# Swapping side chains on a minibinder for a bacterial PALP domain protein

Our target was a bacterial tryptophan synthase beta chain-like PALP domain-containing protein.

Target sequence: MDIRPDILSAIGDTPLVRLARVHPPGNLVAKVESMNPGGSIKERIGLGMIERAERMGLLHPGDTIVEPTSGNTGVGLAMVAALRGYRLIAVMADKQSKEKQDLLRAYGAEVVVCPTAVAPDDPRSYYSVAAELASRPGHFRPDQYSNPANPDAHYRTTGPEIWRQTDGQIGVLVAGVGTGGTITGVARFLKEQNPDVRIVGVDPRGSIFTATGPADVTAYLTEGVGEDFWPDTFDRALVDEYEVVTDGEAFAMTRRVTREEGILVGGSGGMAIEGALRVARRMPAELVVVVVPDGGRNYLSKIFDDAWMRDHGFGEGT

Starting binder: MEELSSRERFIRALARNYRRFLVDDRGRPPLGPEDFRSWSDEELAELWEEVVEAYDEHLRRRRRRR

This is the structural model for those sequences.
């Protein structure tokens, strides 16, 4: 019988899907992480960080997990907490949608909402609130931006999957950078197998990861990627080159892939695919694998809403 | 109309990462955004390169400890 013991065993082994419609030469392939049971790549690290904490004696039955998060990592942690008997407190900025809050509550998480419009060191900020909660006895903060279990989850699962699924023929890995855990863990594994595999990071315009001076840090809307600080989970030495993608380019590709390939991707997925398409065009002999981190269901009122797009300056392209 | 200029956003990112990788890790003077606002763009970019190098060294130290 092929019966999984629980839903955590269904995390990973996501499909590779050829994007032959947006790229007819056919050397561009998507790793579709929205097909994880919680809808994103982040369940891999939610499981990995909790398992590491258990092995290291940092997390005990009945303990509370605290994570400042606005998104997919919270869902990944909530799934594991529900099955392993932990409490979860997700600490969120008040700019996050009620739908994101309600999803976490549906998994049984407590949601603590903090004001966005305060300094990071203000006691009311979600950084300060999360730190205070995590300092309490029986409380544990995984901290996806510093936890080595983040890139390690990808080294142990995502990388090997891609290598096997391409029969070792992958020439280029393309991934967006948020924590850097995905690109770091996958790149580490792939380069151990074949040091000639090229690693391409995709950065939203305005993020610090590709910035060199005062003109390079701007506001951007693409969620789940880019940062204004350097995370511990991103090994820049493994990245061979970068593609910089604007919000307009990312969102146009998000809508295009969804319509033309039937894959409902999120904004960071469109960003990564736009970057990967540029690579696939200039390297037509290489098999290009792009990591698509989540689905578009959380963006139906945003990227997929024409009024929202117009209100934010993303009109019909001419 | 713009909430923050690119220069101000850069200064805030610089100050945050300078504090972590040069002040906290290496004992450099505790400069912050108010100090950096008077600097030239060239001076800011040069310090940014130093922060990125310090960050890369921080990562190498963490990997050796693990």
């Amino acid at each position: 019988m092929d019966i999984r013991p629980d839903i955590l065993s269904a995390i990973g082994d996501t499909p590779l899907v050829r994007l032959a419609r947006v790229h007819p030469p056919g050397n561009l392939v998507a790793k579709v992480e929205s097909m994880n049971p919680g809808g994103s790549i982040k369940e891999r690290i939610g499981l990995g960080m909790i398992e590491r904490a258990e092995r290291m004696g940092l997390l005990h039955p009945g303990d509370t997990i605290v994570e400042p998060t606005s998104g997919n990592t919270g869902v990944g942690l909530a799934m594991v907490a529900a099955l392993r008997g932990y409490r979860l407190i997700a600490v969120m900025a008040d700019k996050q949608s009620k739908e994101k809050q309600d999803l976490l509550r549906a998994y049984g998480a407590e949601v603590v909402v903090c004001p966005t419009a305060v300094a990071p060191d203000d006691p009311r900020s979600y950084y300060s609130v999360a730190a205070e909660l995590a300092s309490r006895p029986g409380h544990f903060r995984p901290d996806q931006y510093s936890n080595p279990a983040n890139p390690d989850a990808h080294y142990r699962t995502t990388g090997p999957e891609i290598w096997r699924q391409t029969d070792g023929q992958i020439g280029v890995l393309v991934a967006g950078v948020g924590t850097g855990g995905t690109i770091t863990g996958v790149a580490r594994f792939l380069k151990e197998q074949n040091p000639d595999v090229r690693i391409v990071g995709v950065d939203p315009r305005g993020s610090i990861f590709t910035a060199t001076g005062p003109a390079d840090v701007t506001a951007y809307l693409t969620e789940g990627v880019g940062e204004d600080f350097w995370p511990d989970t991103f090994d820049r030495a493994l990245v061979d080159e970068y593609e910089v993608v604007t919000d307009g380019e990312a969102f146009a590709m998000t809508r295009r892939v969804t319509r033309e390939e039937g894959i409902l991707v999120g904004g960071s997925g469109g960003m990564a695919i736009e970057g990967a398409l540029r690579v696939a065009r200039r390297m037509p002999a290489e098999l290009v694998v792009v990591v698509v981190p989540d689905g578009g269901r959380n963006y139906l009122s945003k990227i997929f809403d024409d009024a929202w797009m117009r209100d934010h300056g993303f009109g019909e392209g001419t | 109309m713009e909430e923050l200029s690119s220069r101000e956003r850069f200064i805030r990112a610089l100050a945050r990462n300078y504090r972590r990788f040069l002040v906290d890790d290496r004992g450099r003077p505790p400069l912050g955004p108010e100090d950096f606002r008077s600097w030239s763009d060239e001076e800011l970019a040069e310090l940014w390169e130093e922060v990125v190098e310090a960050y890369d060294e921080h990562l190498r130290r963490r990997r050796r400890r693990r």

Everything said here about binding comes from computational predictions, with no structure or outcome measured.

## 1. F10V, R16L and D41L

We began with F10V and R16L in the binder's first helix and D41L in its third, and predicted affinity decreased sharply. F10 had rested against target G213, P214 and V217, R16 had formed a salt bridge with target D228, and D41 had touched target P214. The variant could not be placed reliably on the target. Losing an aromatic ring and a charge pair together was a plausible cause, though we couldn't blame any one swap. The starting design remained our best so far, the incumbent.

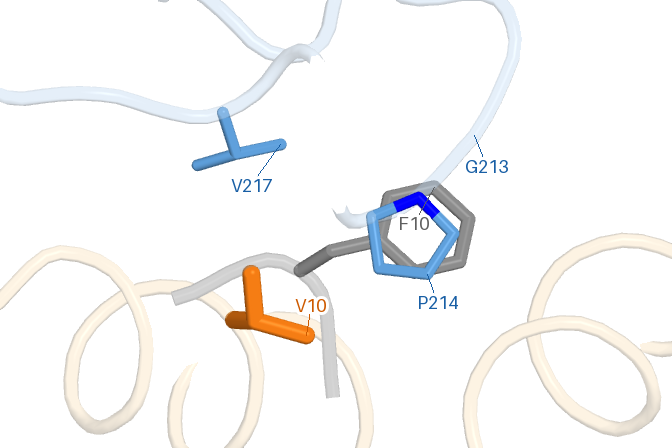
F10V beside target G213, P214 and V217, with the old side chain gray, the new one orange and target residues blue. Throughout, dashed lines are the polar contacts of just the one model drawn; some don't hold up in repeat predictions, and the text doesn't count them.

## 2. V52I

Next came V52I in the third helix, and predicted affinity increased. Valine and isoleucine both leaned on target W230, so the partner didn't change. Isoleucine is one carbon larger, and it probably filled the space beside that nonpolar ring more snugly. This variant became the incumbent.

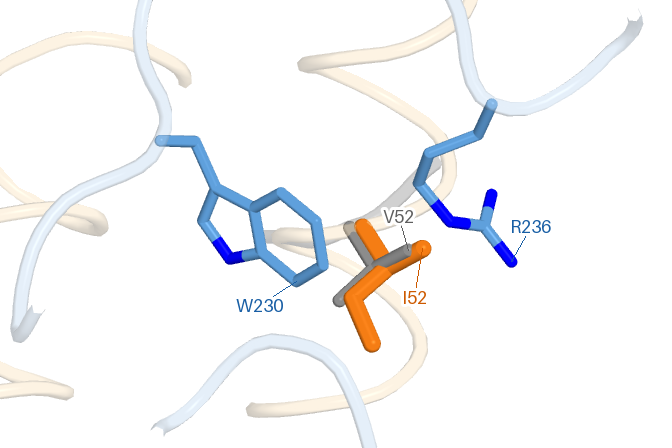
V52I with target W230 and R236.

## 3. L59F

With L59F, farther along the same helix, the design was expected to be a weaker binder. Leucine had touched target D232, and phenylalanine reached target F234 and D235 as well. But elsewhere, binder N17 lost its hydrogen bond to the backbone of target D228, and binder R20 lost its bond to that of target W230. The bulkier ring may have nudged the first helix out of position. We kept the incumbent.

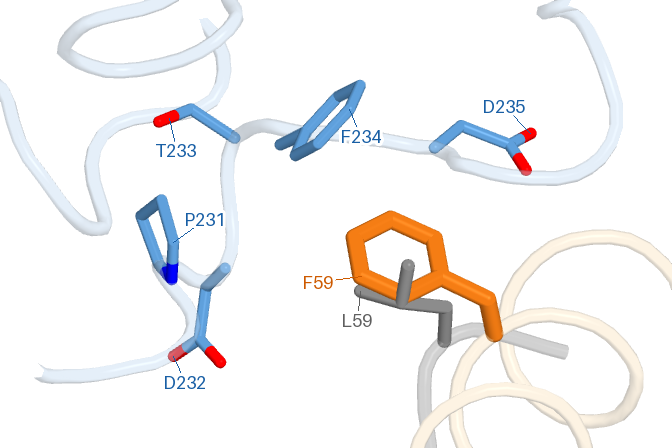
L59F alongside the target stretch from P231 to D235.

## 4. A13I and Y55F

This variant paired A13I in the first helix with Y55F in the third, and its predicted affinity decreased. I13 kept alanine's contact with target D228 and added target I208. F55 stayed against target W230, P231 and R236 but, lacking a hydroxyl, gave up tyrosine's hydrogen bonds to the backbone of target P231 and F234. Binder N17 and F21 also let go of target W230. Those losses may have outweighed the gain, and the pair was set aside.

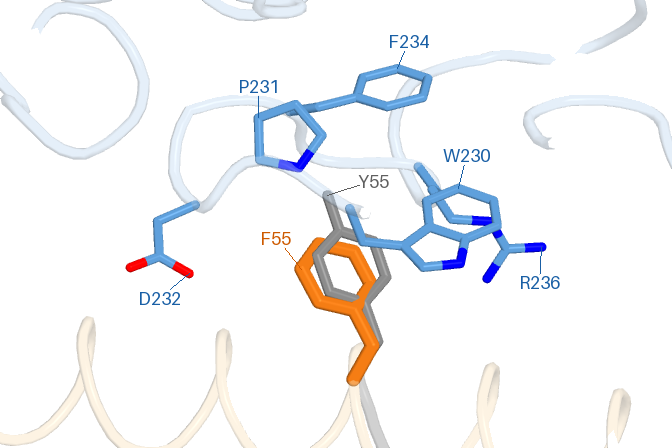
Y55F among target W230, P231, D232, F234 and R236.

## 5. Y55F and R66Q

Y55F then appeared with R66Q, at the binder's tail, and the result was expected to be a stronger binder. Again the ring at 55 kept its neighbors and lost its hydrogen bonds. R66 had touched target P148 while sitting near another positive charge, target R52, whereas the neutral glutamine made no consistent contact in this prediction. Relief of that repulsion was a reasonable explanation, although R66Q was never tested alone. Both swaps entered the incumbent.

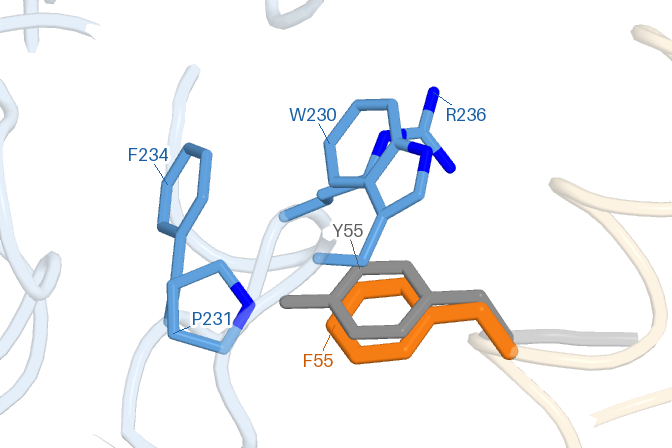
Y55F with target W230, P231, F234 and R236.

## 6. S6F, R9S and W48H

When S6F and R9S in the first helix came with W48H in the third, predicted affinity fell steeply. Consider what had been there. The small S6 had hydrogen-bonded to the backbone of target P214, A215 and V217, and R9 had lain along target V217 through A219. W48 had nestled against target I208, T212 and W230 while bonding to the backbone of target A211. No dependable bound arrangement emerged, perhaps because so much of the grip on that loop changed at once. The incumbent stood.

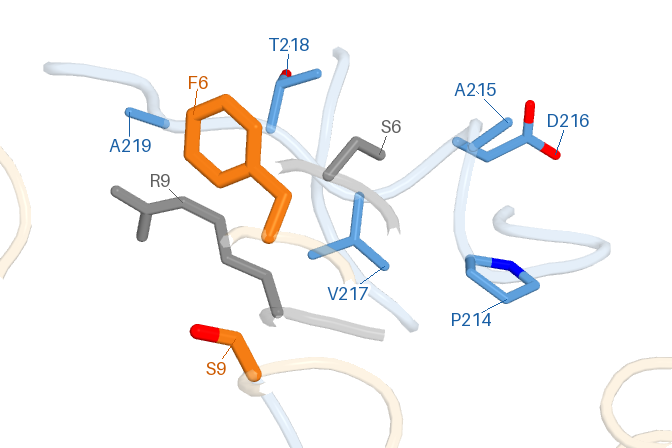
S6F and R9S beside the target loop from P214 to A219.

## 7. H58Y

The single swap H58Y, in the third helix, left predicted affinity essentially unchanged. Histidine had hydrogen-bonded to target D232, and tyrosine did likewise while also resting against it. Either polar ring seemed able to do the job, so the incumbent kept H58.

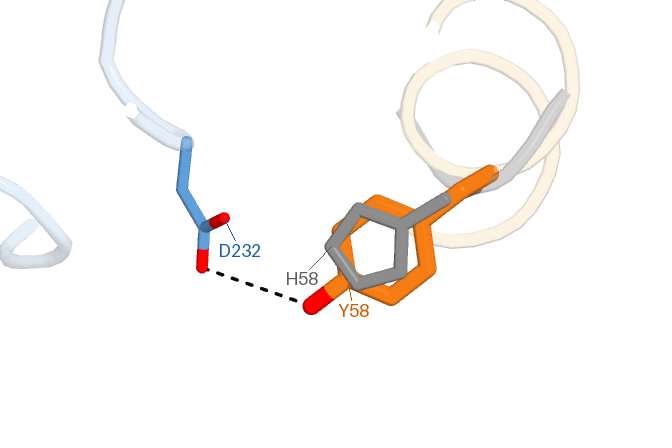
H58Y next to target D232.

## 8. A13I, N17E and L59I

Then we had A13I and N17E in the first helix, with L59I in the third. Predicted affinity increased. I13 again reached target I208, a natural partner for a hydrophobic side chain. E17 retained asparagine's contacts with target F229 and W230, including the hydrogen bond to the W230 backbone. It lacked the bond to the backbone of target D228, but binder R16 now supplied one. Meanwhile I59 touched target D235 as well as D232.

Notice that A13I had now featured in both a loss and a gain, so its company apparently mattered. We couldn't divide the credit, and all three swaps were carried forward.

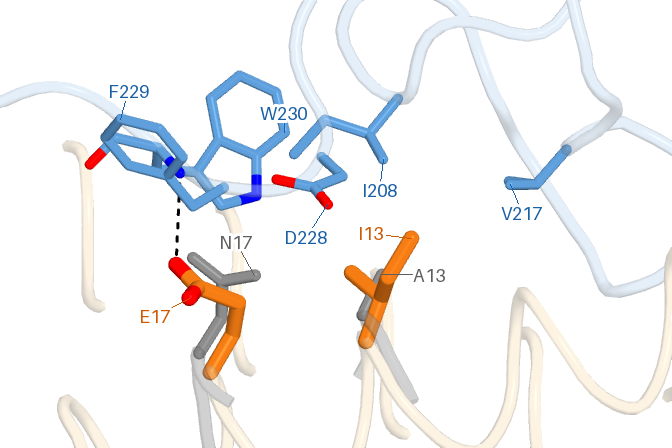
N17E and A13I with target I208, V217, D228, F229 and W230.

## 9. S6Y, F10A and L44A

A variant with S6Y and F10A in the first helix and L44A in the third was expected to be a much weaker binder. Y6 touched target T218 but made none of serine's hydrogen bonds to the backbone. A10 met target P214 and A215 while losing G213 and V217, and A44 fell short of leucine's partner, target P214. Binder R7 lost its hold on that proline too. Some new contacts formed nearby, suggesting that the binder had resettled into a poorer fit. We stayed with the incumbent.

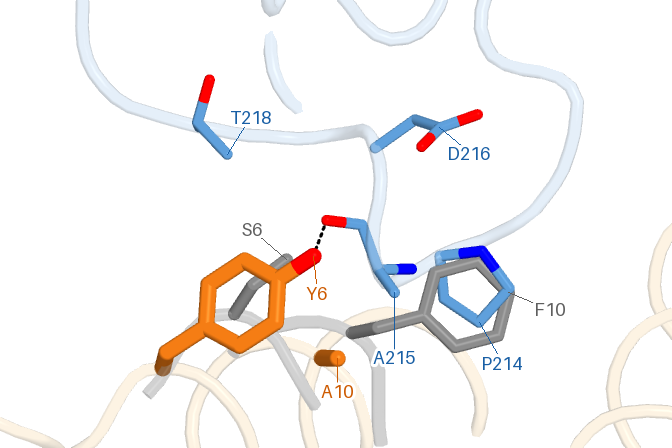
S6Y and F10A near target P214, A215, D216 and T218, with the old binder laid onto the new pose.

## 10. D56P

D56P, by itself, brought a large decrease in predicted affinity. The aspartate had formed a salt bridge with target R236, while proline only grazed target A237. Binder R9 and F55 lost contacts as well. Proline also lacks the backbone hydrogen that a helix relies on, so the swap may have distorted the third helix besides removing a charge pair. D56 stayed.

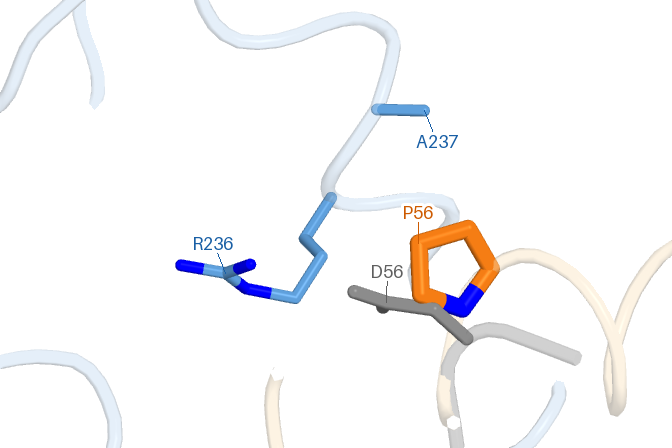
D56P with target R236 and A237.

## 11. R7L, R9Q and Q66I

Combining R7L and R9Q in the first helix with Q66I at the tail lowered predicted affinity. L7 still touched target P214, but the hydrogen bond between their backbones was gone. Q9 merely brushed target V217 and T218, where the longer arginine had stretched as far as A219. I66 scarcely met target P148, which Q66 did contact in the current incumbent. A looser hold on the loop around target P214 seemed a likely cause, and none of these swaps was kept.

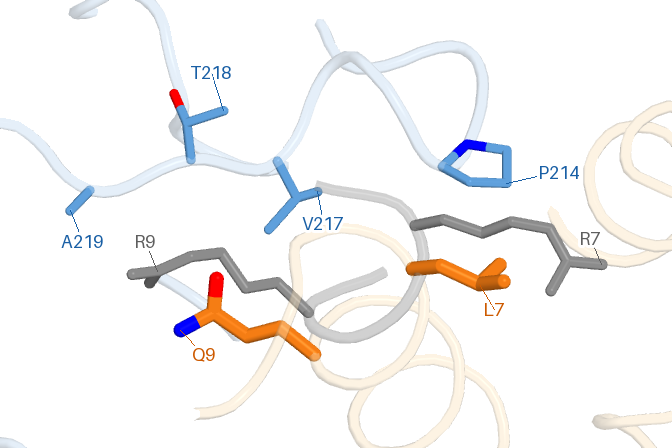
R9Q and R7L beside target P214, V217, T218 and A219.

## 12. E17N and H58Y

Here the reversal E17N was joined by H58Y, and predicted affinity dropped a long way. Y58 engaged target D232 as before. N17 touched target W230 but lacked glutamate's bond to its backbone and the contact with target F229. Since H58Y alone had made little difference, suspicion fell on E17N. Yet asparagine had made those very contacts in earlier designs, so any penalty probably depended on the swaps adopted since. The incumbent held.

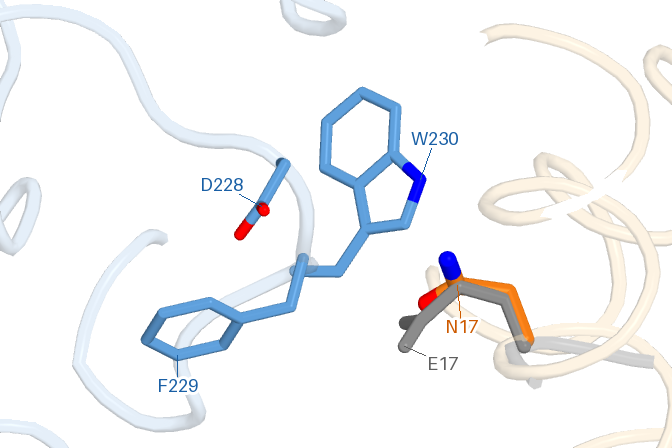
E17N with target D228, F229 and W230.

## 13. E17D, D56A and I59Q

Together, E17D, D56A and I59Q gave what was expected to be a far weaker binder. The shorter D17 hydrogen-bonded to target W230 but no longer lay against it or target F229. A56 forfeited the salt bridge to target R236. Q59 traded isoleucine's close fit for hydrogen bonds to the backbone of target D232 and F234, and binder R9 and R20 lost contacts too. The new polar bonds apparently couldn't make up for all that, and the incumbent remained.

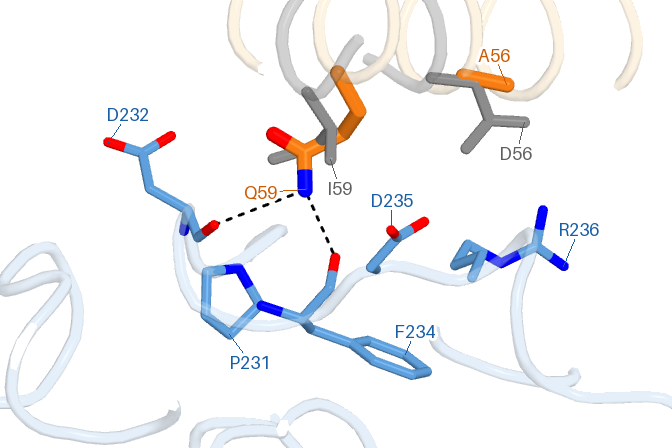
I59Q and D56A among target P231, D232, F234, D235 and R236.

## 14. D41V

With D41V, early in the third helix, predicted affinity stayed about level. Aspartate and valine each touched target P214, which suggested that this contact didn't depend on charge. It also hinted that D41L had not been the main trouble in our first variant. We retained D41.

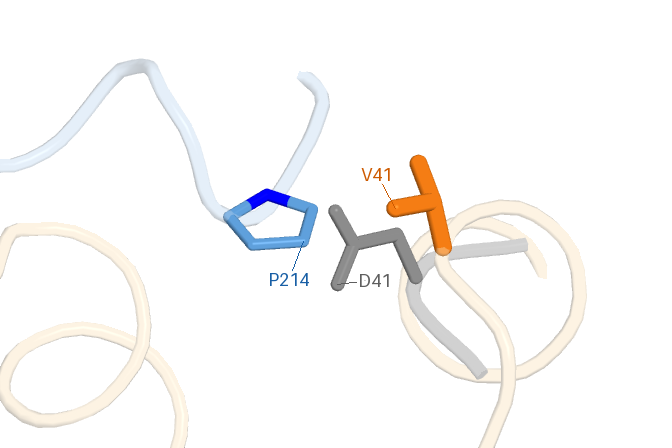
D41V beside target P214.

## 15. I52W and Q66W

Introducing tryptophans through I52W and Q66W decreased predicted affinity. Where isoleucine had touched only target W230, W52 also reached target I208, F209 and R236. W66 extended beyond target P148 to P151 and T184. However, binder E17 lost its hydrogen bond to the backbone of target W230, and binder F55 parted from target R236. As with L59F, added bulk may have disturbed more useful interactions. Neither swap was adopted.

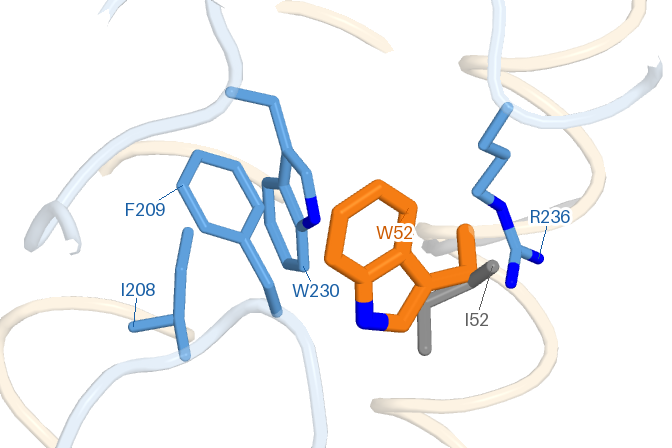
I52W with target I208, F209, W230 and R236.

## What the predictions favored

The best design overall was variant 8, carrying A13I, N17E, V52I, Y55F, L59I and R66Q. It was expected to be a much stronger binder than the starting design, and its interface was predicted with confidence.

Final binder: MEELSSRERFIRILAREYRRFLVDDRGRPPLGPEDFRSWSDEELAELWEEVIEAFDEHIRRRRRRQ

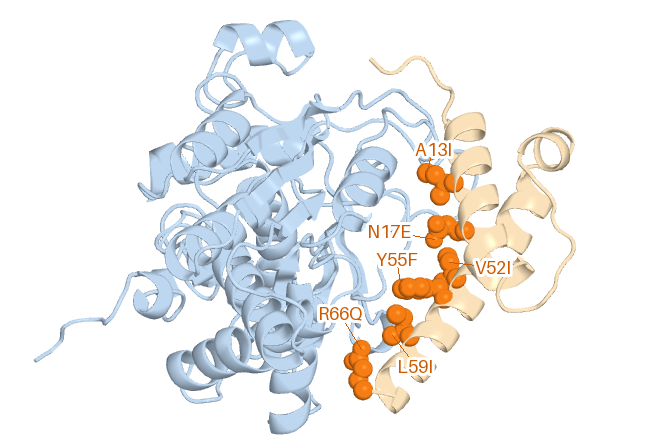
The final complex, with the target pale blue, the binder pale orange and side chains that differ from the start as orange spheres.

So what did this target want? Along its loop around P214, the predictions favored a binder with a small hydrogen-bonding serine at 6, long arginines at 7 and 9, and substantial hydrophobic side chains at 10, 44 and 48. Those positions changed only in groups, so their individual weights remained uncertain.

Around target W230, they favored isoleucine at binder position 52 and an aromatic ring at 55, whose hydroxyl was dispensable. Binder I13, E17 and I59 did well as a set. The best model also kept salt bridges from binder R16 to target D228, R20 and R62 to target D232, R63 to target D235, and D56 to target R236, with a neutral glutamine at the tail. Binder positions 41 and 58 each tolerated a lone swap.

The predictions disfavored proline at binder position 56, combinations that stripped away the loop contacts, and variants with large rings at 6, 52 or 59. Modest adjustments that largely preserved the surrounding interactions generally fared better than bulky ones that simply touched more of the target.